Researcher: How does a nanobody grip a surface where greasy side chains sit among charges and exposed backbone? The target is an ArsR family DNA-binding transcriptional regulator from Acidobacteriaceae.

Target: MPRSQQALSLTQVHLISRAIADETRFQILELIYRDGPMIVGSISGQLSVTAATTSHHVRELARADLISVTKDRQYRLLTGRHSTWRAYLSRLSNLAGDAPPSQDSLQIAVAEHTCISGLPC

Starting nanobody: QVQLVESGGGLVQAGGSLRLSCAASGFESPIIAMYWYRQAPGKEREWVAAILFLSGLKEYADSVKGRFTISRDNAKNTVYLQMNSLKPEDTAVYYCYVQSSGSYWGQGTQVTVSA

In silico complex, binder last:
Amino acid sequence: MPRSQQALSLTQVHLISRAIADETRFQILELIYRDGPMIVGSISGQLSVTAATTSHHVRELARADLISVTKDRQYRLLTGRHSTWRAYLSRLSNLAGDAPPSQDSLQIAVAEHTCISGLPC
Amino acid sequence: QVQLVESGGGLVQAGGSLRLSCAASGFESPIIAMYWYRQAPGKEREWVAAILFLSGLKEYADSVKGRFTISRDNAKNTVYLQMNSLKPEDTAVYYCYVQSSGSYWGQGTQVTVSA
């Protein structure tokens, strides 16, 4: 397993939780994670927020390691750090405990990535 | 006028390879970045790969890292997606997307990977 999929420290969990608490900042995160890499200017237009507001939120997301910022002359490309998000979810999942056994046994034994097709099973 | 022409799609068996092309023409403003997206039936369009034109920086979705390679030919203003070790879940319509002064989408090319 890549090291980025290890359990996050409590400090890292706190930083991420604070970063995603803002509604606008979470919308920015969703846009980057769902739609892939984008330049900062695209965010301002899509969400109807100022460039200053966008820059602030981008810095907070980058500080929490939820996104990467790559500079290319006057453009900043924003890329989602999915490994950070998965590690955060894993930490919260551990806090919540294992899934109830009866629900898992009743629903579907989803053999993701162990199926012949490669699609989630 | 701006044109994006995707080609290279088709039917291939699992484990096989395909190379997609996206030829861009008619741009009066510099191209900033070119992207590949894909959309499987009944699913939302998802990003696959991107290349920044100035630096040549390449980025990939986790689901395709190590299997797909994006590249470009500056002389022809063309971007390629080399798809290796194809899986049935890679079956989708693949779209070229260009960010310049505006945003431009191609018509898409079908990729079908049989088990």
């Amino acid at each position: 397993m890549p090291r980025s999929q290890q359990a996050l420290s409590l400090t890292q969990v706190h930083l991420i939780s604070r970063a995603i608490a803002d509604e606008t900042r979470f919308q920015i995160l969703e846009l980057i994670y769902r739609d892939g890499p984008m330049i900062v200017g695209s965010i301002s237009g899509q969400l109807s927020v100022t460039a200053a507001t966008t820059s602030h939120h981008v810095r907070e997301l980058a500080r929490a390691d939820l996104i990467s910022v790559t500079k290319d002359r006057q453009y900043r490309l924003l890329t989602g750090r999915h490994s950070t998000w998965r590690a955060y979810l894993s930490r919260l999942s551990n806090l919540a405990g294992d899934a109830p056994p009866s629900q898992d046994s009743l629903q579907i034994a989803v053999a993701e990535h162990t199926c012949i097709s490669g699609l989630p099973c | 006028q701006v044109q994006l022409v995707e080609s290279g799609g088709g039917l291939v068996q699992a484990g096989g390879s395909l190379r997609l092309s996206c030829a861009a023409s008619g741009f009066e403003s510099p191209i900033i970045a070119m992207y590949w997206y894909r959309q499987a039936p009944g699913k939302e369009r998802e990003w696959v790969a991107a290349i920044l034109f100035l630096s040549g920086l390449k980025e990939y979705a986790d689901s395709v890292k190590g299997r797909f390679t994006i590249s470009r030919d500056n002389a022809k203003n063309t971007v390629y997606l080399q798809m290796n070790s194809l899986k049935p879940e890679d079956t989708a319509v693949y779209y070229c997307y260009v960010q310049s002064s505006g945003s431009y989408w191609g018509q898409g090319t079908q990729v079908t990977v049989s088990a």

Modeller: It has to cover the nonpolar groups without stranding polar ones. All structures and binding outcomes here are computed, and none is measured. Numbering runs sequentially along each chain, with no antibody scheme. Each variant is compared with the parent, the best design so far, initially the starting nanobody, which has no reliable pose.

Researcher: What does Y35W+L52R do, in CDR1 and CDR2?

Modeller: Predicted affinity decreases. One edit enlarges a ring and the other puts a charge in place of a hydrocarbon, but neither design docks convincingly, so contacts cannot explain the drop.

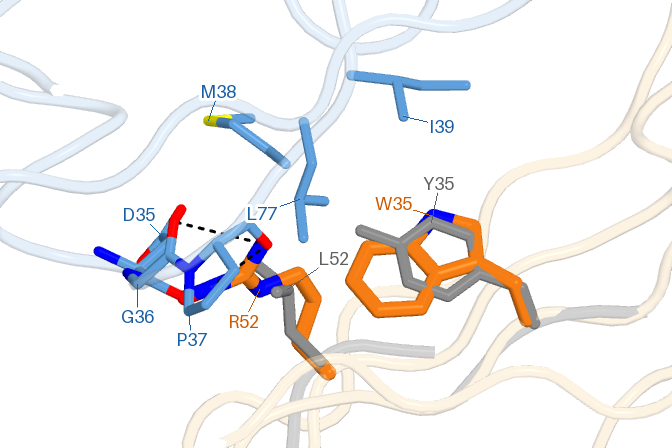
Y35W+L52R near target P37, M38 and L77, with the parent overlaid on the new pose, old side chains gray, new ones orange and target residues blue. The close-ups each come from a single predicted structure, whose polar contacts are dashed; a bond that most other predictions lack is treated as absent in the text.

Researcher: And Y35F+L57V, in the same two loops?

Modeller: The pair is predicted to be tolerated, with about no change. F35 rests against target P37 and L77, and V57 against target T70. These contacts bring no clear gain, so the parent stays.

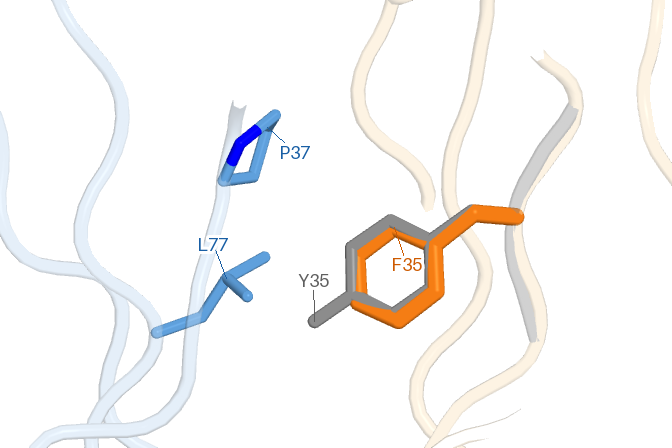
Y35F beside target P37 and L77, with the parent overlaid on the new pose.

Researcher: What about I32Y in CDR1 with L54N in CDR2?

Modeller: I32Y+L54N underperforms in silico. Both edits bring polar groups to aliphatic positions, but without a dependable pose the cause is unclear.

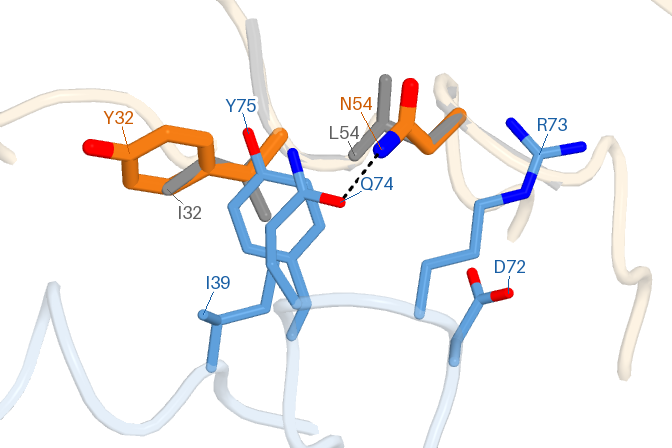
I32Y+L54N near target I39, R73 and Y75, with the parent overlaid on the new pose.

Researcher: Suppose only shape changes, with L52I+L54I?

Modeller: That is predicted to be harmful. Isoleucine branches closer to the backbone than leucine, which might constrain CDR2, though there is no trustworthy interface to check this against.

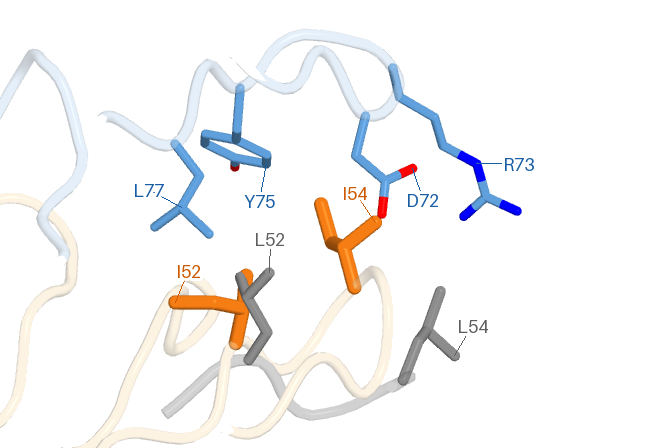
L52I+L54I near target D72, R73, Y75 and L77.

Researcher: How does L54F+S55P fare in that loop?

Modeller: Predicted affinity falls. The edits add an aromatic ring and restrict the backbone, and the binding geometry remains too uncertain to blame either.

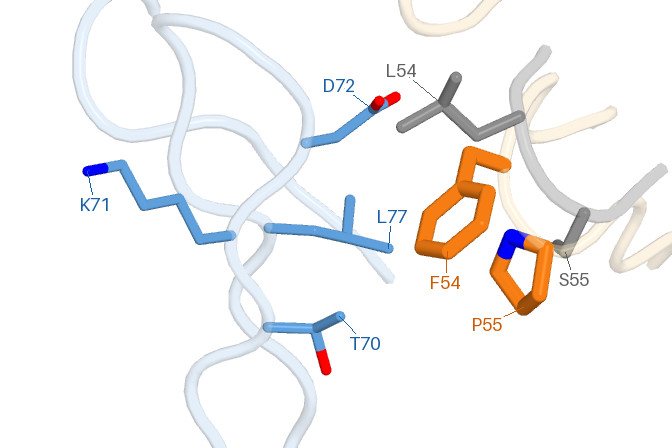
L54F+S55P near target T70, K71 and D72, with the parent overlaid on the new pose.

Researcher: And S55H+E59W, also in CDR2?

Modeller: It underperforms the parent in silico. Two rings come in and a negative charge goes, with no credible pose to show why that matters.

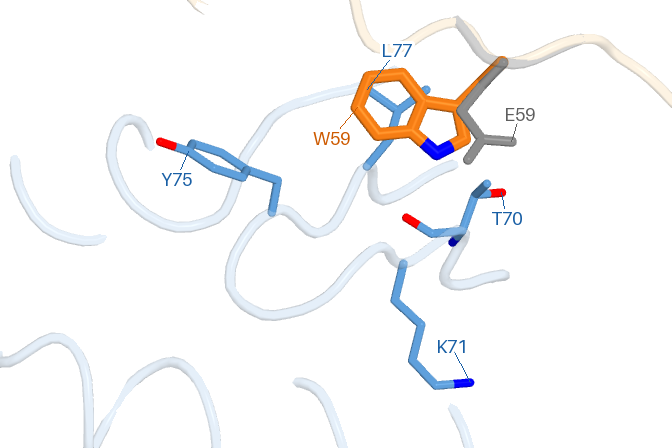
E59W near target T70, Y75 and L77, with the parent overlaid on the new pose.

Researcher: What happens with L57R in CDR2 and Q99Y in CDR3?

Modeller: Predicted affinity increases greatly, and L57R+Q99Y becomes the parent. A well-defined pose emerges, with R57 lying against target L77. Y99 packs against target I39 and S42 and hydrogen-bonds to the backbone of that serine. Tyrosine plausibly suits this spot by offering both a broad ring and a polar tip, although the two edits share the credit.

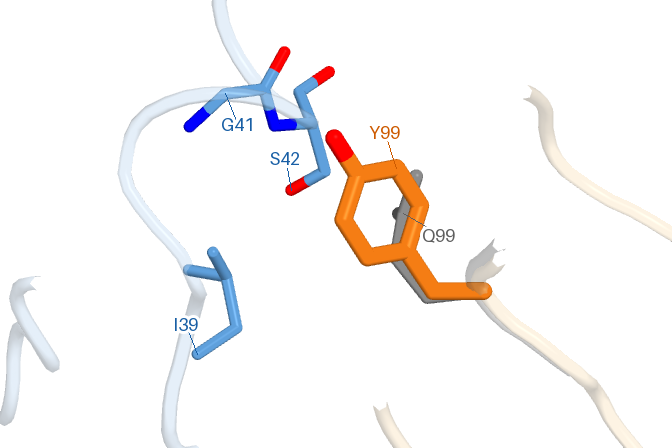
Q99Y beside target I39, G41 and S42.

Researcher: On that parent, what does Y35F+L52I do?

Modeller: It is predicted to be severely damaging, and the pose becomes unreliable. In the parent, Y35 hydrogen-bonds to the backbone of target P37, while L52 fits against target D72 and L77. Phenylalanine lacks the hydroxyl, and isoleucine may fit differently. Y35F appeared in a tolerated pair earlier, so any cost it has may depend on this pose.

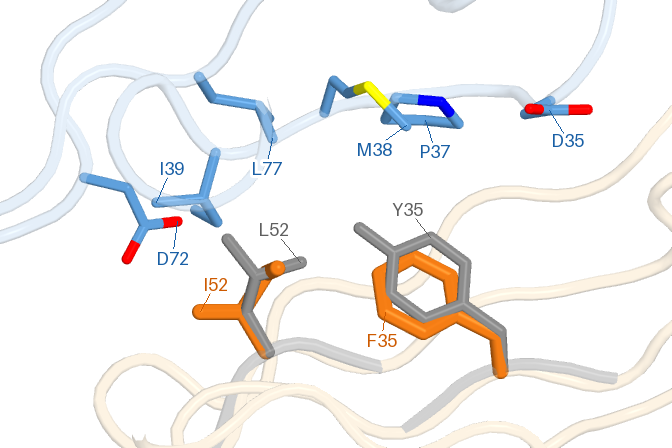
Y35F+L52I near target P37, D72 and L77, with the variant overlaid on the parent's pose.

Researcher: What if L52I is paired with Y99R?

Modeller: L52I+Y99R underperforms by a wide margin in silico, with no settled pose. Arginine can donate hydrogen bonds but may be a poor substitute for a ring against target I39 and S42. L52I again appears in a weaker variant, though never alone.

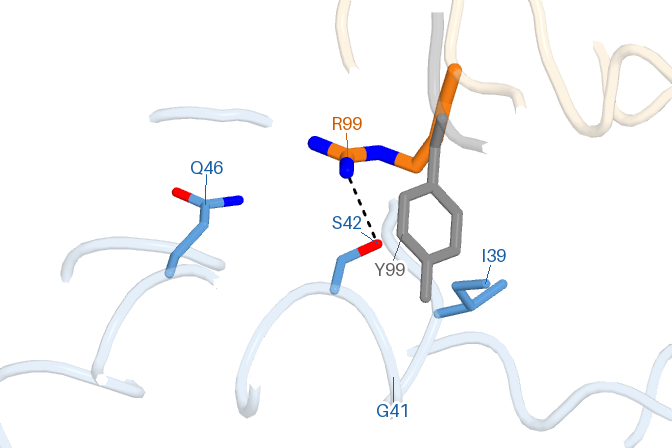
Y99R near target I39, S42 and Q46.

Researcher: How about S55G+Y97W, spanning CDR2 and CDR3?

Modeller: Predicted affinity drops sharply, and the docking turns uncertain. Glycine removes the hydroxyl with which S55 can hydrogen-bond to target D72, and may loosen the loop. Y97 only grazes target Q46, but a larger ring there could also disturb the binder.

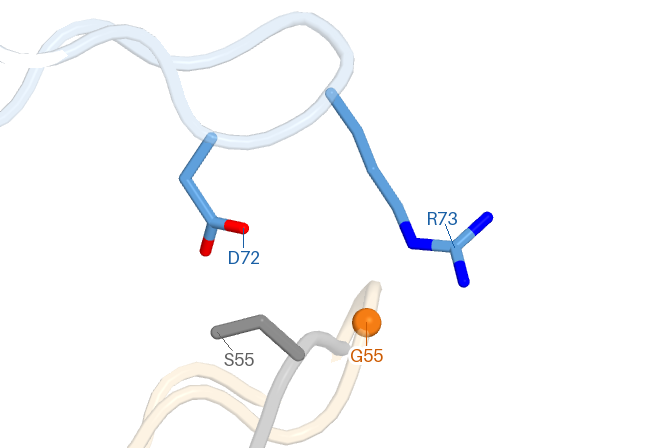
S55G beside target D72 and R73.

Researcher: And S55F+Y99E?

Modeller: This is predicted to be very harmful, leaving no dependable pose. Phenylalanine cannot replace the hydrogen bond from S55 to target D72. Glutamate puts a charge where Y99 covered target I39 and, when ionized, cannot donate a hydrogen bond to the target backbone. Either loss could be responsible.

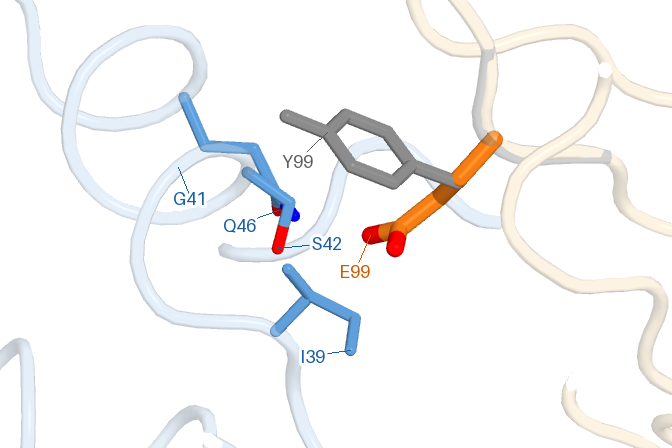
Y99E near target I39, S42 and Q46, with the variant overlaid on the parent's pose.

Researcher: What comes of E28T in CDR1 with L54E in CDR2?

Modeller: E28T+L54E is predicted to be advantageous and becomes the parent. L54 lay against target R73 and Y75. E54 keeps the R73 contact, gives up Y75 and hydrogen-bonds to target Q74. An acid seems well matched to this polar, positively charged loop. Position 28 has no lasting target contact before or after, though an indirect contribution remains possible.

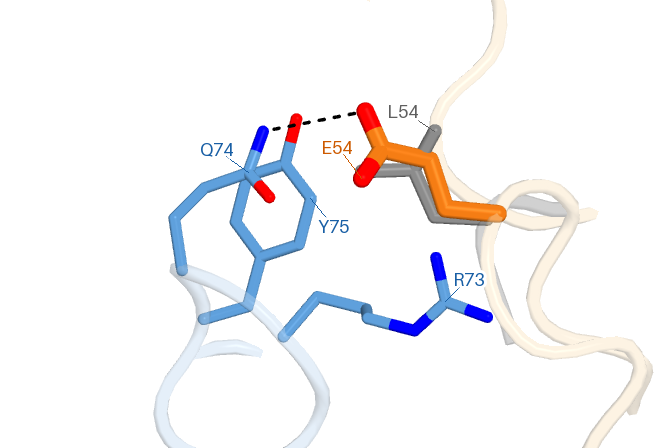
L54E beside target R73, Q74 and Y75.

Researcher: What about tryptophans in CDR1 and CDR2, I32W+R57W?

Modeller: Predicted affinity decreases steeply, and the pose is no longer reliable. I32 sat against target Y75 and R57 against target L77. Those partners could welcome hydrophobic contact, so the trouble may be the bulk of one or both rings.

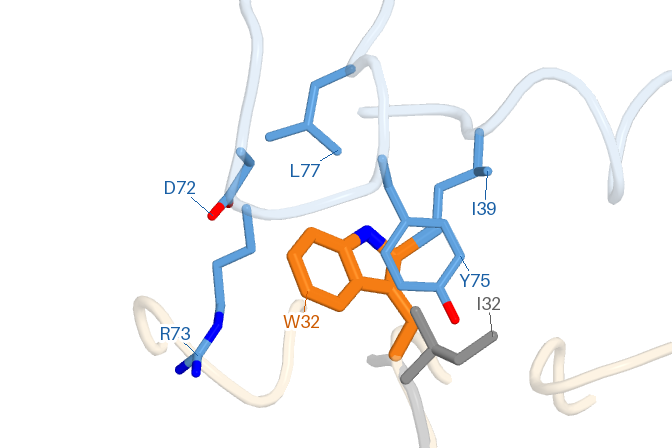
I32W near target I39, Y75 and L77.

Researcher: How does L52N+S55E compare?

Modeller: It underperforms badly in silico and has no clear pose. L52 packed against target D72 and L77, and asparagine offers less nonpolar surface. S55 touched target R73 and hydrogen-bonded to target D72, so glutamate there probably sets one acid against another.

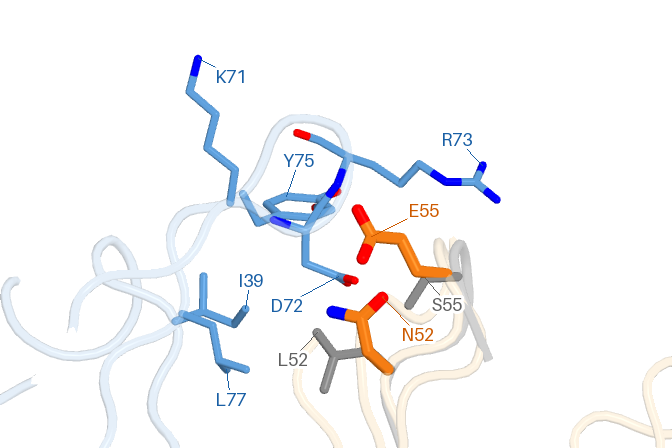
L52N+S55E near target D72, R73 and L77, with the variant overlaid on the parent's pose.

Researcher: And A50P in CDR2 with Y97D in CDR3?

Modeller: A50P+Y97D is predicted to be highly damaging. P50 presses on target P37, which alanine only brushed, and D97 grazes target Q46 as tyrosine did. Yet three hydrogen bonds vanish elsewhere: binder Y35 to the target P37 backbone, binder E54 to target Q74, and binder Y99 to the target S42 backbone. Either edit may shift the binder enough to outweigh the closer local packing.

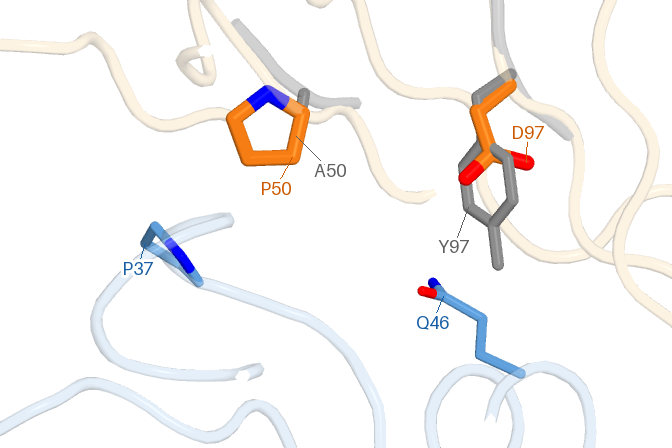
A50P+Y97D near target P37 and Q46, with the parent overlaid on the new pose.

Researcher: What does A33M in CDR1 do alongside K58A in CDR2?

Modeller: A33M+K58A outperforms the parent in silico and replaces it. A33 had no steady contact, whereas M33 reaches target M38 and L77, suggesting that a flexible nonpolar chain fills spare room. Position 58 makes no steady contact either way. Binder E54 trades its hydrogen bond to target Q74 for a salt bridge with target R73, binder E59 gains contact with target T79, and binder R57 leaves target L77. Neither edit can take sole credit.

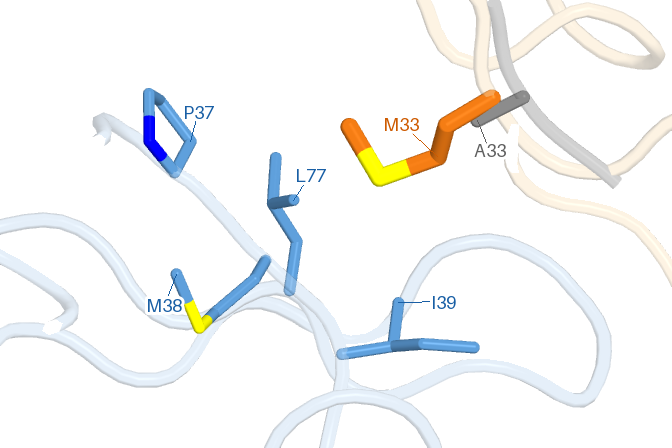
A33M beside target P37, M38, I39 and L77.

Researcher: Which design is best overall?

Modeller: The one carrying E28T+A33M+L54E+L57R+K58A+Q99Y. Its predicted affinity is far above that of the start, and its modelled interface is confident.

Final nanobody: QVQLVESGGGLVQAGGSLRLSCAASGFTSPIIMMYWYRQAPGKEREWVAAILFESGRAEYADSVKGRFTISRDNAKNTVYLQMNSLKPEDTAVYYCYVYSSGSYWGQGTQVTVSA

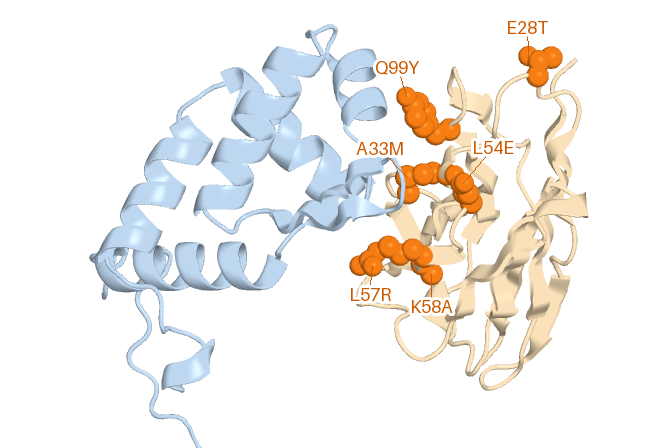
The whole final complex, with the target pale blue, the binder pale orange and side chains that differ from the start as orange spheres.

Researcher: So what does this target want from a binder?

Modeller: The predictions favor moderately sized nonpolar side chains at the center: binder I32 on target I39 and Y75, M33 on target M38 and L77, and L52 on target D72 and L77. Around them, tyrosines hydrogen-bond to exposed backbone, with binder Y35 reaching target P37, Y99 reaching target S42, and framework Y37 reaching target D35. Framework W47 covers target D35 through P37.

In CDR2 they favor an acid at 54 facing target R73 and a small hydrogen-bond donor at 55 facing target D72. The long side chains of binder R57 and E59 lie on target T70 and on target P37 and T79, respectively.

They disfavor variants that replace L52 or S55, put a charge at 99, place tryptophans at 32 and 57, or combine proline at 50 with aspartate at 97. Because the edits all came in pairs, these preferences for individual positions remain inferences.